The target, a DRBM domain-containing protein from Rhizoctonia solani: MSRQPDPVMTLNNILQRQGRTNALLWKETSAGPAHDPTWTVTAFIDRVEYGYGICTRKMDARQEAARKALEALMLVEMTDRL

The starting antibody Fv: VH: EVQLVQSGAEVKKPGASVKVSCKASGYTFTPGVIHWVRQAPGQGLEWIGGIFTLLGNPFYRRKFQGRVTMTADTSTSTVYMELSSLRSEDTAVYYCARLKPGIIGFAYWGQGTLVTVSS VL: DVQVTQSPSSLSASVGDRVTITCRSSESLTEQQFGNLLSWYLHKPGKAPQLLIYEASNRLSGVPDRFSGSGSGTDFTLTISSLQPEDFATYYCQQLYTRPYTFGQGTKVEIK

The predicted pose of the binder on its target:
Amino acid sequence: MSRQPDPVMTLNNILQRQGRTNALLWKETSAGPAHDPTWTVTAFIDRVEYGYGICTRKMDARQEAARKALEALMLVEMTDRL
Amino acid sequence: EVQLVQSGAEVKKPGASVKVSCKASGYTFTPGVIHWVRQAPGQGLEWIGGIFTLLGNPFYRRKFQGRVTMTADTSTSTVYMELSSLRSEDTAVYYCARLKPGIIGFAYWGQGTLVTVSS
Amino acid sequence: DVQVTQSPSSLSASVGDRVTITCRSSESLTEQQFGNLLSWYLHKPGKAPQLLIYEASNRLSGVPDRFSGSGSGTDFTLTISSLQPEDFATYYCQQLYTRPYTFGQGTKVEIK
């Protein structure tokens, strides 16, 4: 398989395991002509912007947003101490 | 007491570049986005772009594409906006701004940096 | 790009007056998850803009309750129920639905 694991599913699973079931929100907007739209999707975790993706398809934009947000979440949690 | 503190006023000649800093304090600098907005004399507010502070990935309004560069330095909690090939119409007060968590609106603003471009 | 247009461009009013400013968007600002992504700012010379209303109708904590926002989709209103001397300023709407995050041209409110 040439793709990374599904980053949206991975992000949801991590947050669910942490007891943060409602932490992930998506802002999904489009622009441009209907035959050639540009979708921008932004991932928010605990109401903070973590990453975004821009693609011609909404689900691809969401996948990219999730990839960026997952990378950011992992870096934040690697520096976190209890 | 979230604070965004910007660098001081600058005077530049046409064709030069300017780099404005915005240092954040009083909150966790990453993750999140710092936006830049300007106001030319007698004009309204104009959004320039923004930058995701942790990964350093910027996004720019098309009219500034190719002339603006935004960077973030997480070690100093500072973002920078550099505008090149300056023209007289780039004379403006430049602001950094950010959302408050849970609020889609620019709740926090820097004090502004006057950039004057004159021959 | 989504354009937002304010009306009026300026107005004069007396202390105690009810003031209404409108903002019209060229496209709907309604996002399924976050609602109507229109914010209102107060801007005085020499100071940074101040957020008053976010997501069309929510007053930021610390903003006096004489300020209210309403509207949805493409048509939005900022209302000041009883104008005070400190409300002399220029007011801006901004759409935060899609990039570029455009501002209205501003409405200058002058106290008679």

The site spans target strands bearing Leu25, Lys27, Thr29, Phe44 and Val48 to Tyr52, and a helical surface from Lys68 to Val76. VH covers the helix and the Glu49 strand, while VL gathers around Lys27. Binder residues are marked VH or VL, and numbering is sequential along each chain. All structures and effects on binding are a prediction model's presumably reasonable guesses, not measurements. Each variant is compared with the parent sequence, the best design up to that point.

VH p.Pro31Leu is computed to be strongly unfavorable. The CDR-H1 proline rests against target Tyr50 and Val76, whereas the leucine variant cannot be placed reliably on the target. The compact ring may fit between strand and helix while also restraining its own loop.

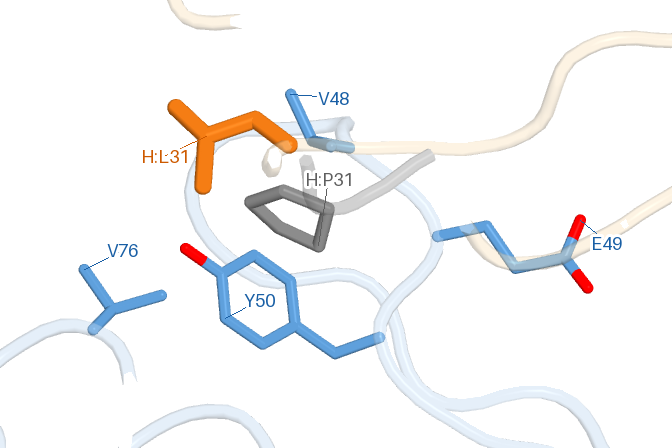
VH p.Pro31Leu, with the old side chain in gray, the new one in orange and target residues, including Tyr50 and Val76, in blue. These views use one predicted model apiece and draw its polar contacts as dashes; the description keeps to bonds found in a majority of the models.

VL p.Tyr97Gln gives a much poorer predicted binder. This CDR-L3 tyrosine hydrogen-bonds through its backbone to target Lys27 and Thr29 and lies against Thr29. With glutamine, no dependable binding mode emerges. Glutamine could in principle make the same backbone bonds, so the ring may help hold them in position.

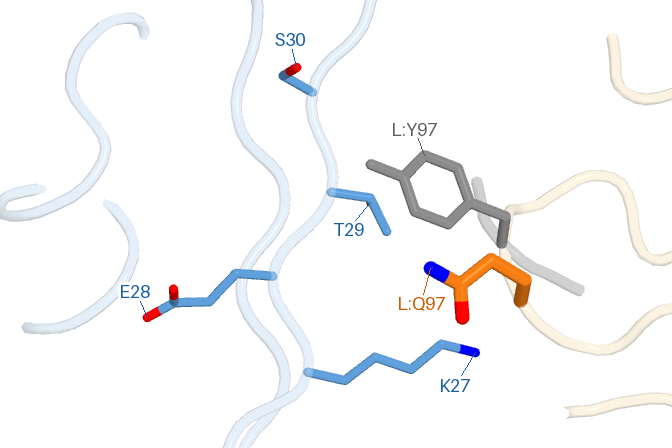
VL p.Tyr97Gln beside target Lys27 to Ser30.

VH p.Val33Thr is predicted to stabilize the complex. Valine offers target Glu49 only a nonpolar surface. Threonine, of nearly the same shape, keeps that contact and adds a hydrogen bond, probably giving the carboxylate a polar partner at little steric cost. The edit enters the parent sequence.

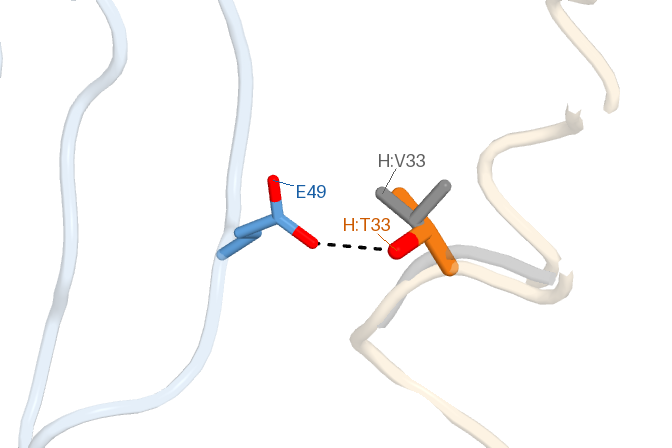
VH p.Val33Thr next to target Glu49.

With VL p.Arg99Ser, the modelled interaction gets stronger. Arginine leans on target Tyr52, while serine has no persistent target contact, but neighboring VL Thr98 gains a hydrogen bond to target Thr29. Removing a long, charged side chain may let CDR-L3 settle more comfortably. This edit is also carried forward.

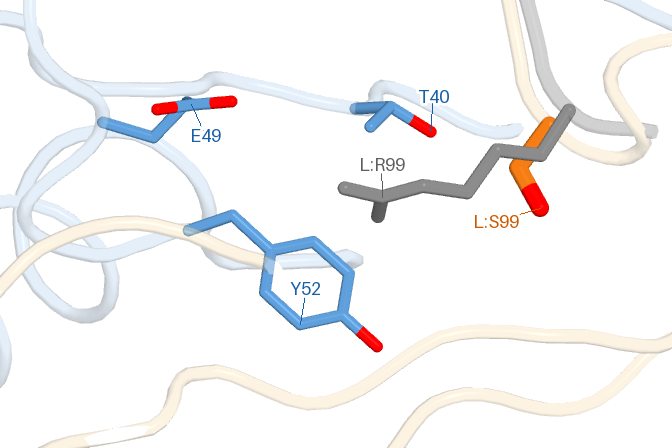
VL p.Arg99Ser with target Thr40, Glu49 and Tyr52.

VH p.Phe59Ile is computed to be unfavorable and is not retained. Both residues contact target Tyr52, so no lost partner explains the result. A flat aromatic ring may simply meet the tyrosine better than a branched aliphatic group does.

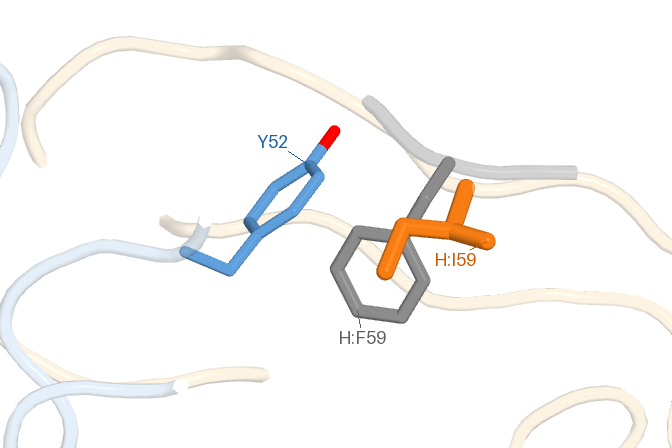
VH p.Phe59Ile beside target Tyr52.

VH p.Pro31Trp is predicted to destabilize the complex greatly. Proline's fit against target Tyr50 and Val76 gives way to an uncertain docking, as it does with leucine. Both replacements are larger and free the backbone, so crowding, lost rigidity or both could be responsible.

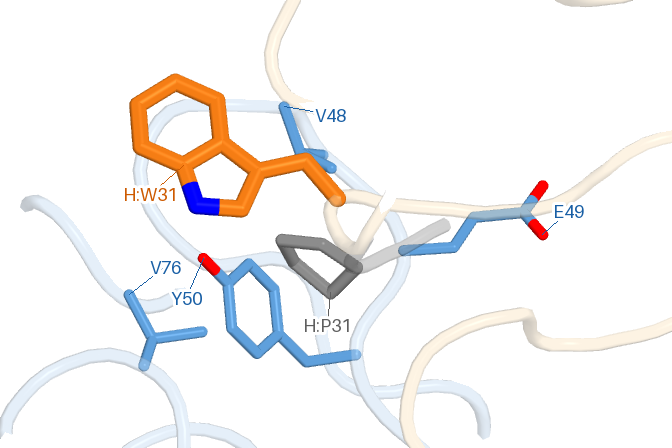
VH p.Pro31Trp with target Val48 to Tyr50 and Val76.

VH p.Leu99Phe leaves the modelled interaction essentially unchanged, and the parent sequence keeps leucine. Either side chain at this CDR-H3 position touches target Glu49. There appears to be room for a ring, but it offers the acidic residue nothing new.

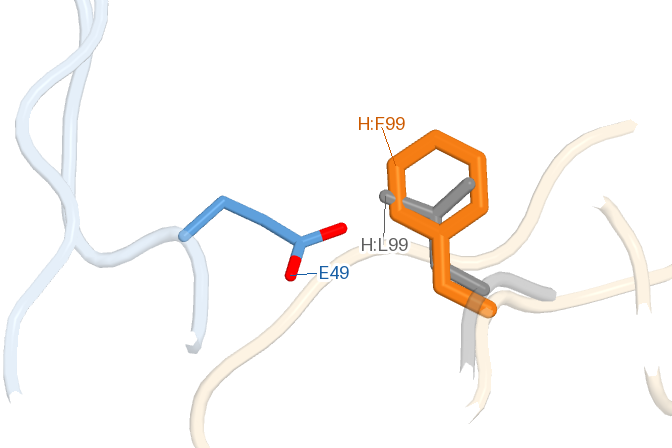
VH p.Leu99Phe near target Glu49.

VH p.Phe52Ile makes a far poorer predicted binder. The CDR-H2 phenylalanine stretches along target Glu49, Tyr50, Gly51 and Tyr52, whereas isoleucine reaches only Gly51 and Tyr52. VH Thr33 also loses its packing against Glu49, and a new contact between VH Asn57 and target Lys68 does not compensate. Lacking a side chain, Gly51 probably leaves a flat patch suited to a ring.

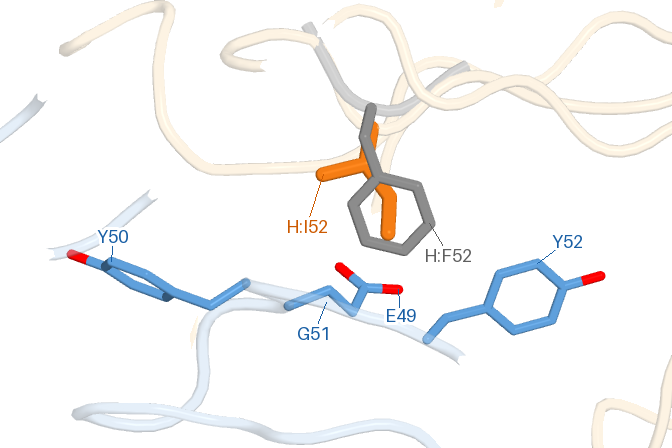
VH p.Phe52Ile over target Glu49 to Tyr52.

The modelled interaction also gets weaker with VH p.Phe52Leu. Leucine keeps target Glu49, Gly51 and Tyr52 but loses Tyr50, and VH Asn57 again meets target Lys68. The penalty is milder than with isoleucine, consistent with broad coverage of this strand being what matters. Phenylalanine stays.

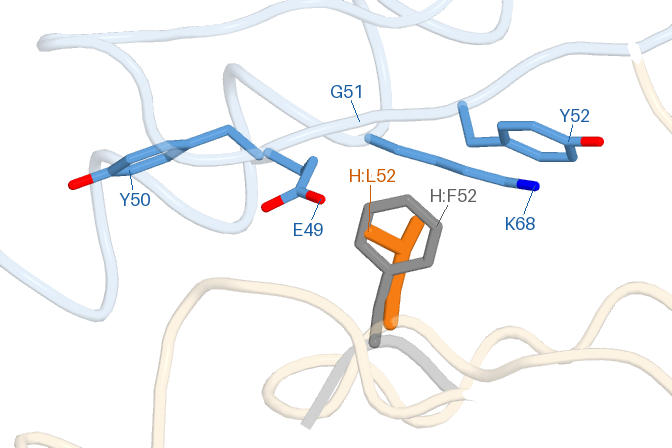
VH p.Phe52Leu with target Glu49 to Tyr52 and Lys68.

VL p.Glu31Phe is computed to be highly unfavorable. The CDR-L1 glutamate lies against target Lys27 and hydrogen-bonds to the backbone of Glu28, while the variant has no well-defined placement. Phenylalanine can neither accept that bond nor complement the lysine's charge, which may explain the loss.

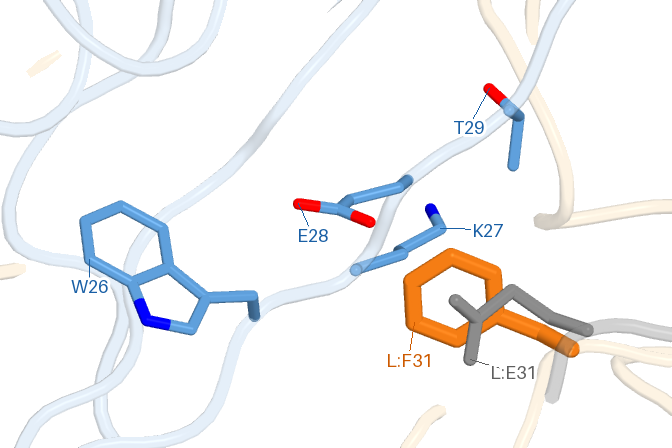
VL p.Glu31Phe, laid onto the pose of the parent sequence, with target Trp26 to Thr29.

VL p.Tyr101Ala is predicted to destabilize the complex severely. The tyrosine, hydrogen-bonded to target Lys27 in the starting design, only grazes it in the parent sequence, and alanine makes no lasting contact. VH Leu55 also loses contact with target Lys68 and Ala72. This effect on the other chain suggests that the ring supports the arrangement of the binding loops.

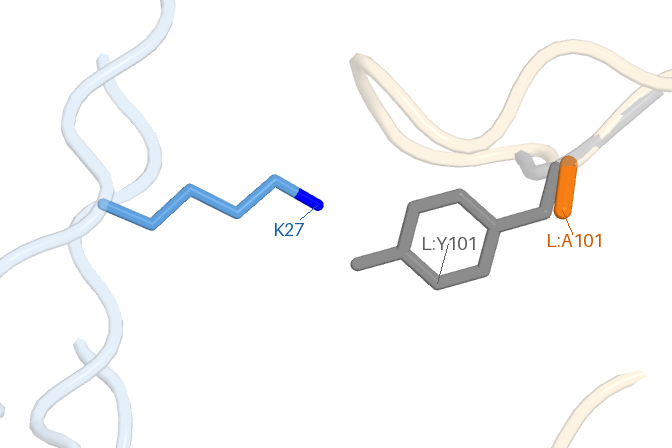
VL p.Tyr101Ala near target Lys27.

With VL p.Gln33Tyr, the modelled interaction gets much weaker. Glutamine sits against target Leu25, whereas tyrosine gives up that contact and merely brushes Trp26. The bulkier, stiffer side chain seems unable to occupy the same space.

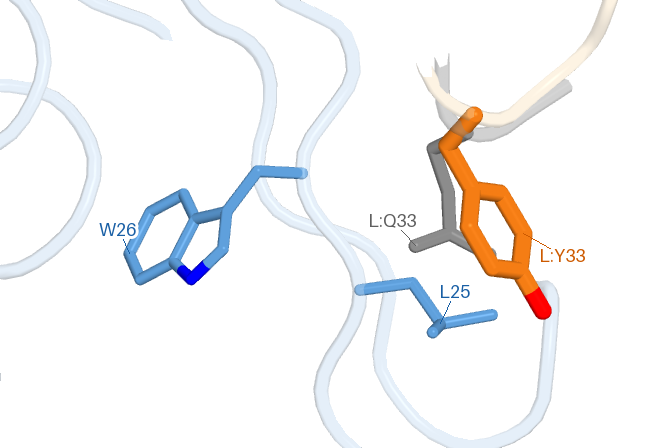
VL p.Gln33Tyr beside target Leu25 and Trp26.

VL p.Tyr101Thr yields a much poorer predicted binder. Although tyrosine has only a glancing contact with target Lys27, replacing it leaves the complex without a reliable arrangement. Together with the alanine variant, this points to a structural need for the large ring that a small hydroxyl-bearing residue cannot meet.

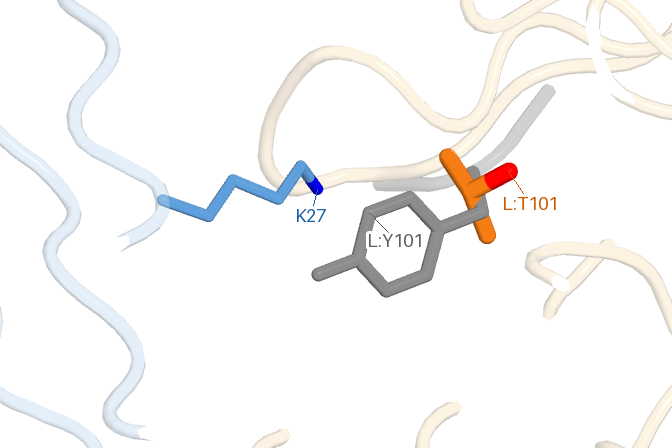
VL p.Tyr101Thr near target Lys27.

VL p.Tyr97Gln, now made in a parent sequence containing VH Thr33 and VL Ser99, is again computed to be strongly unfavorable. Tyrosine here makes a backbone hydrogen bond to target Lys27 and rests on Thr29, and the glutamine variant once more docks uncertainly. The retained edits apparently do not relieve the need for this side chain.

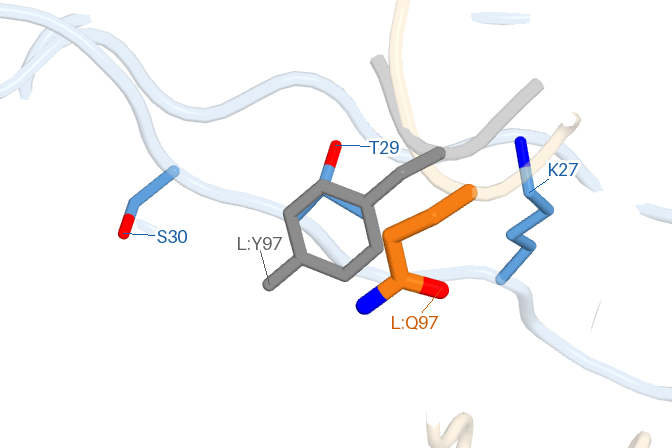
VL p.Tyr97Gln with target Lys27, Thr29 and Ser30.

VL p.Thr30Val produces a better predicted binder and joins the parent sequence. Neither residue touches the target consistently, so direct contacts do not explain the gain. Valine might help shape CDR-L1, which presents the adjacent VL Glu31.

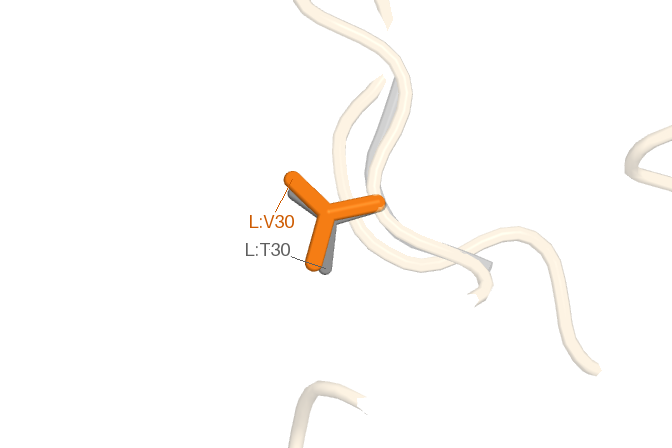
VL p.Thr30Val, with no target residue close enough to be drawn.

VH p.Leu55Gln is predicted to destabilize the complex and is not kept. Leucine lies against target Lys68 and Glu71, presumably along their aliphatic stems. Glutamine instead hydrogen-bonds to the backbone of target Tyr50 and Lys68, while VH Ile104 loses contact with target Phe44. The new bonds seem not to repay the lost packing and the cost of desolvating an amide.

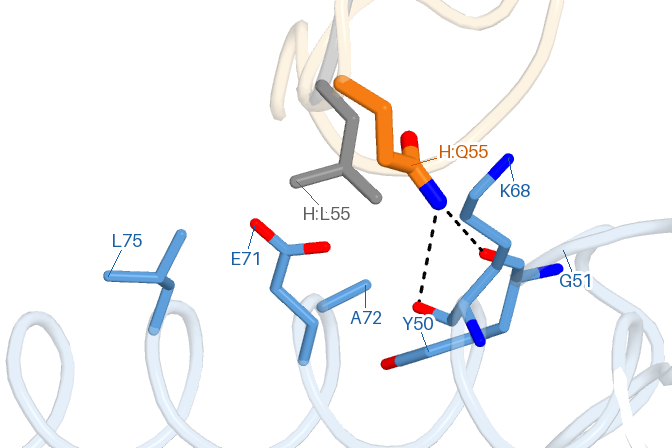
VH p.Leu55Gln among target Tyr50, Gly51, Lys68, Glu71, Ala72 and Leu75.

The top-ranked design combines VH p.Val33Thr, VL p.Arg99Ser and VL p.Thr30Val. It is a far better predicted binder than the start, and its interface is modelled with moderate confidence.

Its sequence: VH: EVQLVQSGAEVKKPGASVKVSCKASGYTFTPGTIHWVRQAPGQGLEWIGGIFTLLGNPFYRRKFQGRVTMTADTSTSTVYMELSSLRSEDTAVYYCARLKPGIIGFAYWGQGTLVTVSS VL: DVQVTQSPSSLSASVGDRVTITCRSSESLVEQQFGNLLSWYLHKPGKAPQLLIYEASNRLSGVPDRFSGSGSGTDFTLTISSLQPEDFATYYCQQLYTSPYTFGQGTKVEIK

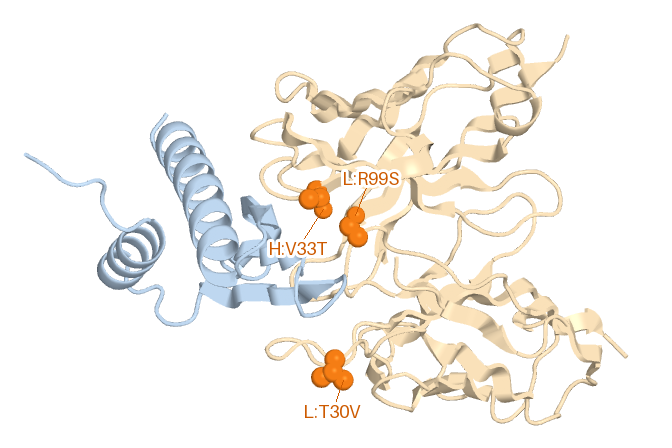
The whole final complex, with the target in pale blue, the binder in pale orange and side chains that differ from the start as orange spheres.

On the target strand from Glu49 to Tyr52, the predictions favor aromatic rings at VH 52 and 59 and a small hydrogen-bonding partner for Glu49 at VH 33. Toward the helix, they favor proline at VH 31 and nonpolar leucine at VH 55. Backbone hydrogen bonds from VH Gly32 and Gly102 to target Glu49 and Arg47, respectively, also belong to the modelled interface, though no variant tests them. Around target Leu25 to Thr29, the preferred residues are glutamate at VL 31, glutamine at VL 33 and tyrosines at VL 97 and 101, supported by valine at VL 30 and serine at VL 99 outside direct contact.

The predictions disfavor added bulk at VH 31 and VL 33, a hydrophobic ring in place of VL Glu31, trading the packing of VH Leu55 for polar bonds, and replacing the tested aromatic residues with smaller ones, even where a ring scarcely reaches the target.